Fitting a minibinder to a Morganellaceae tail fiber assembly protein

How does a small helical protein hold on to a surface that is both greasy and charged? This site on a tail fiber assembly protein from Morganellaceae mixed aromatic and aliphatic side chains with acidic ones, much of it on loops. A binder had to cover the nonpolar parts without stranding polar groups away from water. Every structure and outcome here came from computation, and none was measured.

The target sequence was: MQLNNFKRYEPENPPDEIKVQYFISEDGTDFYESFNSFTMKYKIGFDENDFVRTMSDDISAIYPDRLSIVDIETLPNDFDINEKWVYKNGKITRYKLTKNELIQQAEQNKFLLMDSANIVINPLQEAVDLDIANEDKKIKLTEWRKYRVLLNRVDVSTALDIEWPQKPV

The 74-residue starting binder was: MEKIIKEFKEQLFEILKKKGSKEEFIKKYEKALNSTVKKLKKLFKNKDEYSDEEIKGILQNVAKKFAREYKEKQ

Predicted complex (target, then binder):
């Protein structure tokens, strides 16, 4: 059973007295009316790009907004919802990042590490500049500045086997 | 998450009382809902990124599933 591209809607005569979220599929099927149609063991929610976003054995545990829902009897032996999976034509397969996506992921990591280093360095540098830093602060500043220099020199263009410098203690 | 679950339950049972639902139905519904909520708390803890709106939506889905199953057994 598969119902595609659920979205929020308001039925003309909502039967519930409490405010309840309603969802309708692209073919006009109400989500709540579809519950008995999903008879296979696993219910999978996937988005417009075919990425698996949710999985449950209980259809009511799925938030279907902006998802297509399909049932399936078996999952890959190594299935993990916290990893990136694609649903297509009855099959769930691992999403493989392209070289460019790996480079972008590494660039983002370098940026976050640089930003974290600056958060530590900036107040230490100010304390040294104002001549109010103790010796431990001066040592810490030197070690973090060395780390930041090494971090800035990291080449992410290889996409794989990137050697990140170790953060100072 | 505990606050959202508590508020949802209070709101739901208040509505059931106002509708004049039978006490025996309210007791059965409360028992089944509490059992399901216990399972859902484990799910929500394992996935810390559920929004408040998504939590409410899932609780509503569970409540509607139970109400439908009860009605079909009548």
């Amino acid at each position: 059973m598969q119902l595609n591209n659920f979205k929020r809607y308001e039925p003309e005569n909502p039967p519930d007295e409490i405010k309840v979220q309603y969802f309708i599929s692209e073919d006009g099927t109400d989500f709540y009316e579809s519950f008995n149609s999903f008879t296979m063991k696993y219910k999978i929610g996937f988005d417009e790009n075919d990425f698996v976003r949710t999985m449950s054995d209980d259809i009511s545990a799925i938030y279907p907004d902006r998802l297509s829902i399909v049932d399936i009897e078996t999952l890959p032996n190594d299935f993990d919802i916290n990893e990136k999976w694609v649903y297509k034509n009855g099959k769930i397969t691992r999403y493989k990042l392209t070289k460019n996506e790996l480079i972008q992921q590494a660039e983002q990591n370098k940026f976050l590490l640089m930003d974290s280093a600056n958060i530590v360095i900036n107040p230490l540098q100010e304390a040294v500049d104002l001549d109010i830093a103790n010796e431990d602060k001066k040592i810490k500043l030197t070690e973090w500045r060395k780390y930041r220099v090494l971090l800035n020199r990291v080449d992410v263009s290889t996409a794989l086997d990137i050697e990140w410098p170790q953060k100072p203690v | 998450m505990e606050k959202i679950i508590k508020e949802f339950k209070e709101q739901l049972f208040e509505i059931l009382k106002k509708k004049g639902s039978k006490e025996e139905f309210i007791k059965k519904y409360e028992k089944a809902l509490n059992s399901t909520v216990k399972k859902l708390k484990k799910l929500f803890k394992n996935k810390d990124e559920y929004s408040d709106e998504e939590i409410k939506g899932i609780l509503q889905n569970v409540a509607k599933k139970f109400a439908r199953e009860y009605k079909e057994k009548q």

Each mutant was made from the best design so far, the incumbent, and compared with it. All substitutions were in the binder.

We begin with L43F+K64Y+E72K. L43 and E72 had only grazed the target, while K64, on the binder's third helix, paired with target D16 and leaned on target Y32. My read was a probable loss in affinity. No reliable pose emerged. Removing a positive charge beside an acidic loop may have hurt, though the other substitutions could share the blame.

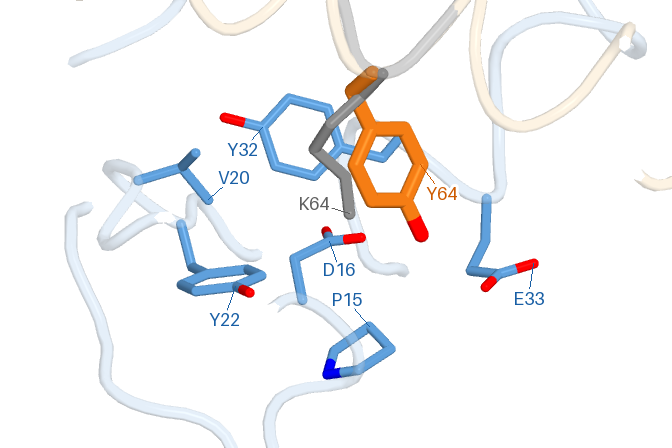
K64Y near target D16, V20 and Y32, with the old side chain gray, the new one orange and target residues blue. Only one of the repeated predictions is pictured each time, with dashes for its possible hydrogen bonds; only those that persist from model to model count as bonds in the text.

E54D shortened a third-helix glutamate that had rested against target Y63. It was predicted to make the binder much worse, and no dependable pose remained. Aspartate kept the charge, so the likely cost was reach, or its poorer fit in a helix.

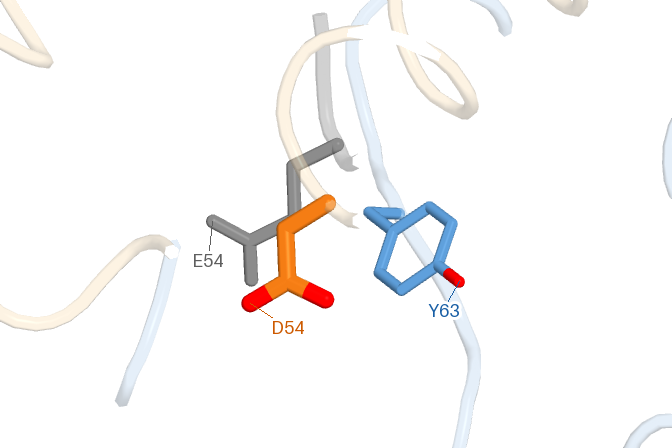
E54D beside target Y63.

In F8Y+K65S, F8 had no lasting target contact, whereas K65 lay against target F35 and S60 and formed a salt bridge with target D58. The target was expected to be engaged far more weakly, with the pose uncertain. Serine offers neither lysine's long carbon chain nor its charge, a plausible explanation, although F8Y might have disturbed the fold.

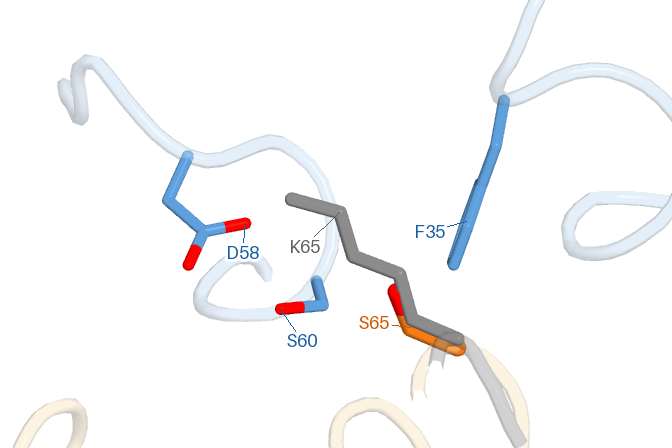
K65S with target F35, D58 and S60.

I58V+Q60L changed an isoleucine that sat on target A61 and Y63, and a glutamine that hydrogen-bonded to the backbone of target K19 and Q21. This binder likely ranked far below the incumbent, and it found no convincing placement. Valine covers less surface and leucine's side chain cannot hydrogen-bond, so either could have been responsible.

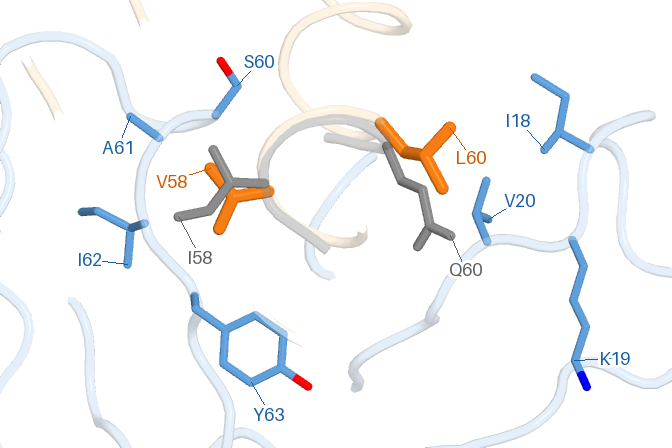
I58V+Q60L among target K19, V20, A61 and Y63.

Next came E49Q+G57A+N61Q. E49, in a loop, had no regular partner, and G57 skimmed target Q21 and Y63. N61 hydrogen-bonded to target Y32 and the backbone of target S60 and I62. I read this as a probable gain in affinity, and it became the incumbent.

A57 now rested on target Y63, and Q49 brushed target R53. Q61 kept the backbone bonds and lay against target Y32 without hydrogen-bonding to it. Binder K39 gained a salt bridge to target D57, while binder K64 lost its bridge to target D16. Closer packing and alanine's preference for helices may have helped, but no substitution could take sole credit.

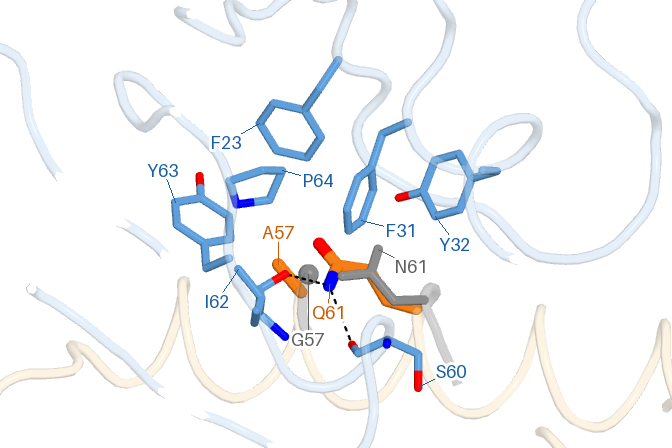
N61Q+G57A near target Y32, S60, I62 and Y63.

I15K+K39R+K47R replaced residues touching target I18, D57 and I81, respectively. Predicted binding was about the same, so the incumbent stayed. R39 bridged to both target D57 and D58, while K15 and R47 held no partner. Gains and losses may have cancelled, or these contacts mattered little.

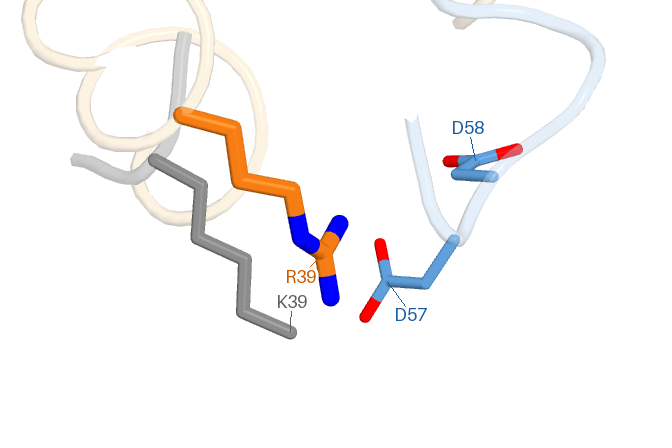
K39R facing target D57 and D58.

Q61L+V62R+K64L altered the middle of the third helix. Q61 had bonded to the target backbone, V62 touched target S60, and K64 lay across target V20 and Y32. Modelled engagement was far worse, without a trustworthy pose. Leucine at 61 could not keep those hydrogen bonds, though a bulky arginine or the missing lysine might also have contributed.

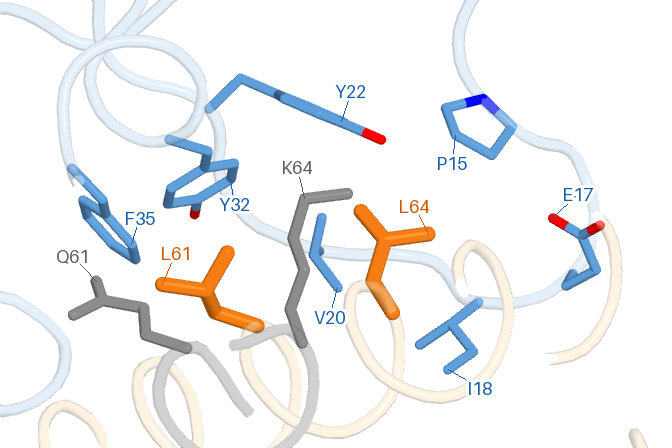
Q61L+K64L near target E17, V20, Y32 and F35.

In L40A+Y50R+K64E, L40 had contacted target A61, Y50 hydrogen-bonded to target T54, and K64 covered target V20 and Y32. The mutant was predicted to rank far below the incumbent, and its placement was unresolved. A glutamate near target D16 and E17 could have been repelled, but K64 was never changed alone.

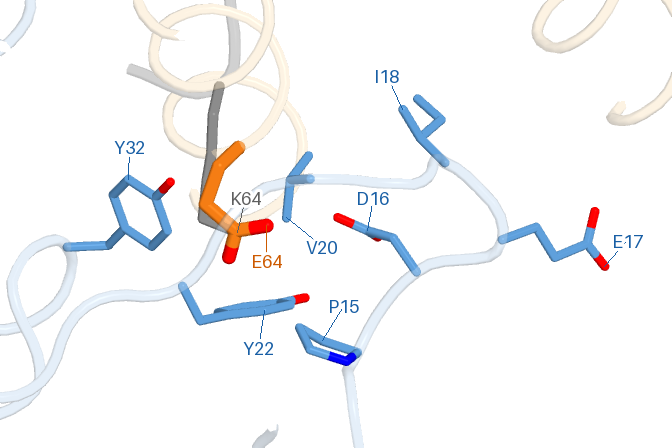
K64E near target D16, E17, V20 and Y32.

Q61V changed only the glutamine that lay on target Y32 and bonded to the backbone of target S60 and I62. My read was a large probable loss in affinity. Again no credible pose appeared. Valine is short, branched and nonpolar, which suggested that this position needed reach and a polar tip, despite its aromatic surroundings.

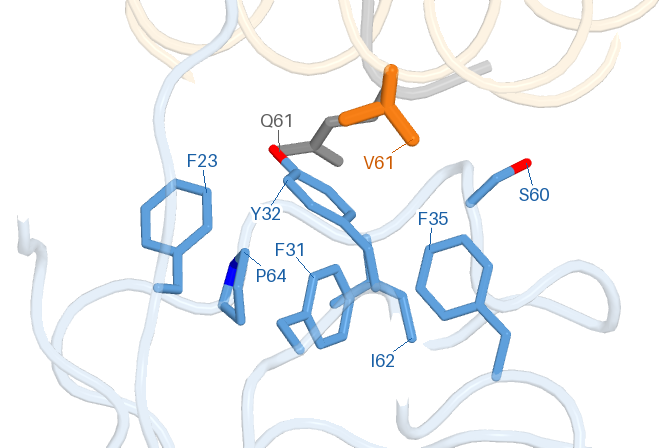
Q61V among target F31, Y32, S60 and I62.

T36S+A67I replaced residues that had only brushed target D58 and I18, respectively. The pair was predicted to improve binding and was carried forward. S36 had no persistent contact, I67 grazed target E17, and binder Q61 settled against target S60. These small changes did not clearly explain the gain.

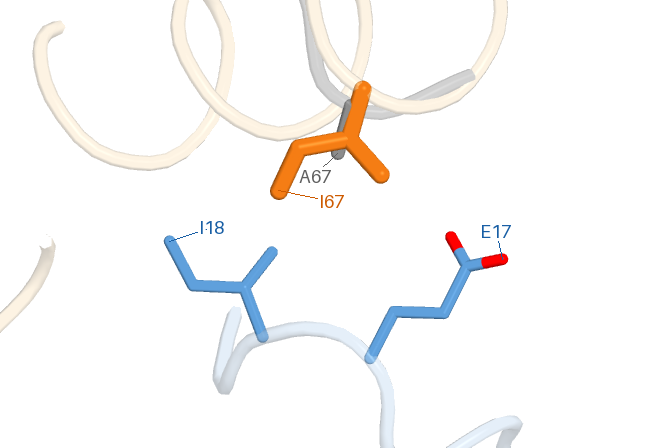
A67I beside target E17 and I18.

A57G+Q61N restored the starting residues where A57 touched target Y63 and Q61 lay among target F31, Y32 and S60. The target was expected to be engaged far less well. N61 rested on target F35 without the backbone bonds, G57 barely reached the surface, and binder V62 and K65 lost packing. New salt bridges elsewhere evidently did not compensate. The alanine and glutamine therefore seemed important, at least as a pair. Asparagine is polar too, so its shorter reach may have mattered.

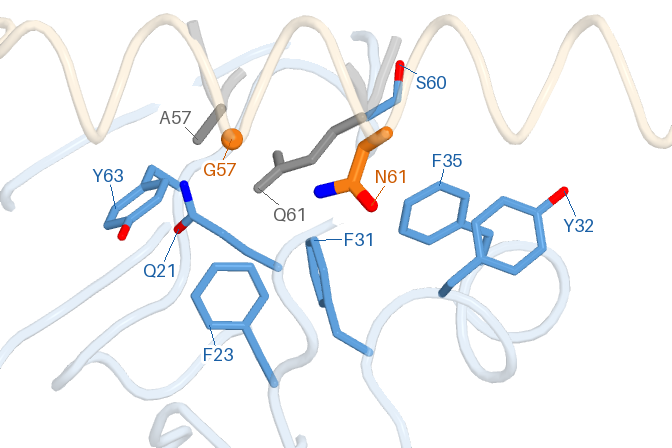
Q61N+A57G near target Y32, F35, S60 and Y63.

F13W enlarged a first-helix residue with no steady hold on the target. This binder was predicted to rank far above the incumbent, and replaced it. W13 had no steady target contact either. Yet binder F25 and Y29 now met target I18, and binder K9 paired with target D58, while binder L40 and Y50 lost their contacts. I inferred that the larger ring had rearranged the binder's helices, bringing different residues to the target.

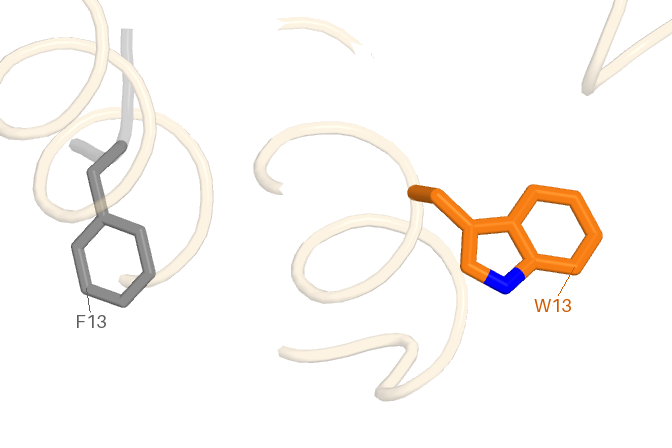
F13W, with the old binder laid onto the new pose and no target residue close enough to draw.

R68A removed a third-helix arginine that formed a salt bridge with target E33. I read this as probably no real change in affinity, and it was not kept. A68 had no lasting partner, while binder K71 paired with target E17. The original bridge may have been worth little, or been offset by the new one.

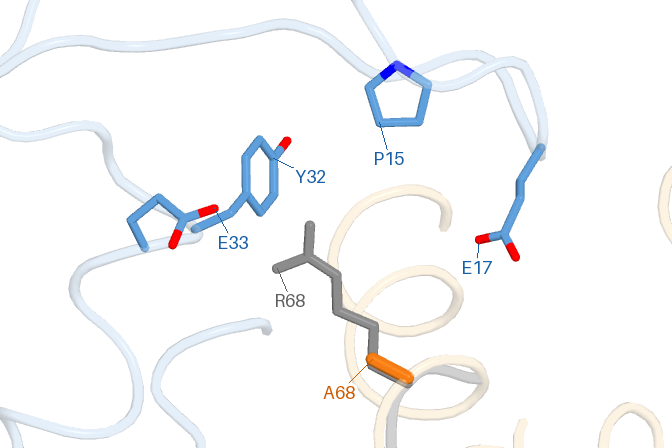
R68A near target E17, Y32 and E33.

R68D reversed the charge of that same partner of target E33. Predicted binding was essentially unchanged, and the arginine stayed. D68 sat close to the like charge of target D16 with no evident penalty, suggesting that water softened charge effects at this position.

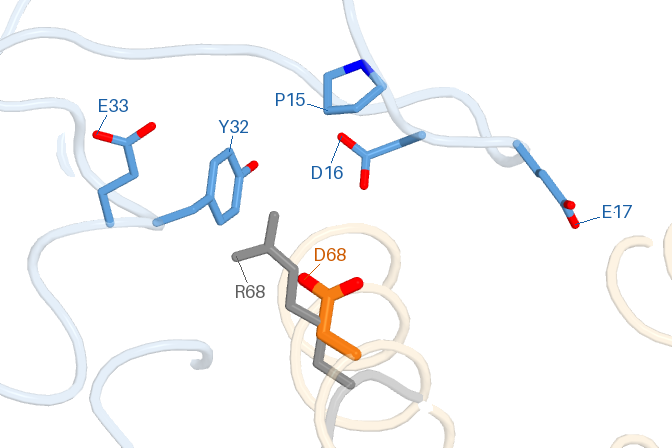
R68D near target D16, E17 and E33.

A57V enlarged the alanine resting on target Q21 and Y63. In the model, the target was engaged about as well as by the incumbent, which stayed. V57 kept those contacts and also reached target F23. There was apparently room for valine, though its lower helix preference may have offset the extra packing.

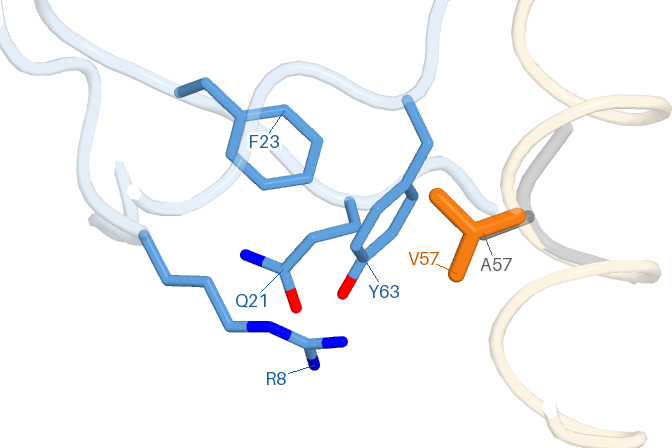
A57V against target Q21, F23 and Y63.

The best design overall thus carried F13W+T36S+E49Q+G57A+N61Q+A67I. It was predicted to bind far better than the start, with a confidently modelled interface.

Its sequence was: MEKIIKEFKEQLWEILKKKGSKEEFIKKYEKALNSSVKKLKKLFKNKDQYSDEEIKAILQQVAKKFIREYKEKQ

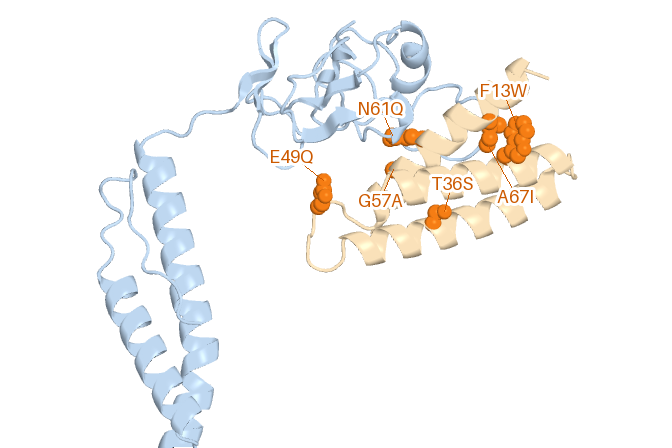
The final complex, with the target pale blue, the binder pale orange and side chains that differ from the start as orange spheres.

So what did this target want? The predictions favored an interface carried by the binder's third helix, with glutamine at 61 reaching past target Y32 to the backbone of target S60 and I62. Around target Y63, they favored glutamate at 54 and alanine or valine at 57. Away from the interface, they favored tryptophan at 13, which came with binder F25 and Y29 covering target I18.

The evidence for keeping binder I58, Q60, V62, K64 and K65 was less direct, since each changed only in combination. I58 and V62 supplied nonpolar packing, Q60 bonded to the target backbone, and the lysines laid their carbon chains on nonpolar residues while pairing with target E17 and D58. Charge at binder position 68 mattered little. The predictions argued against aspartate at 54, valine at 61, and glycine at 57 together with asparagine at 61, and more tentatively against trading the central polar side chains for purely greasy ones.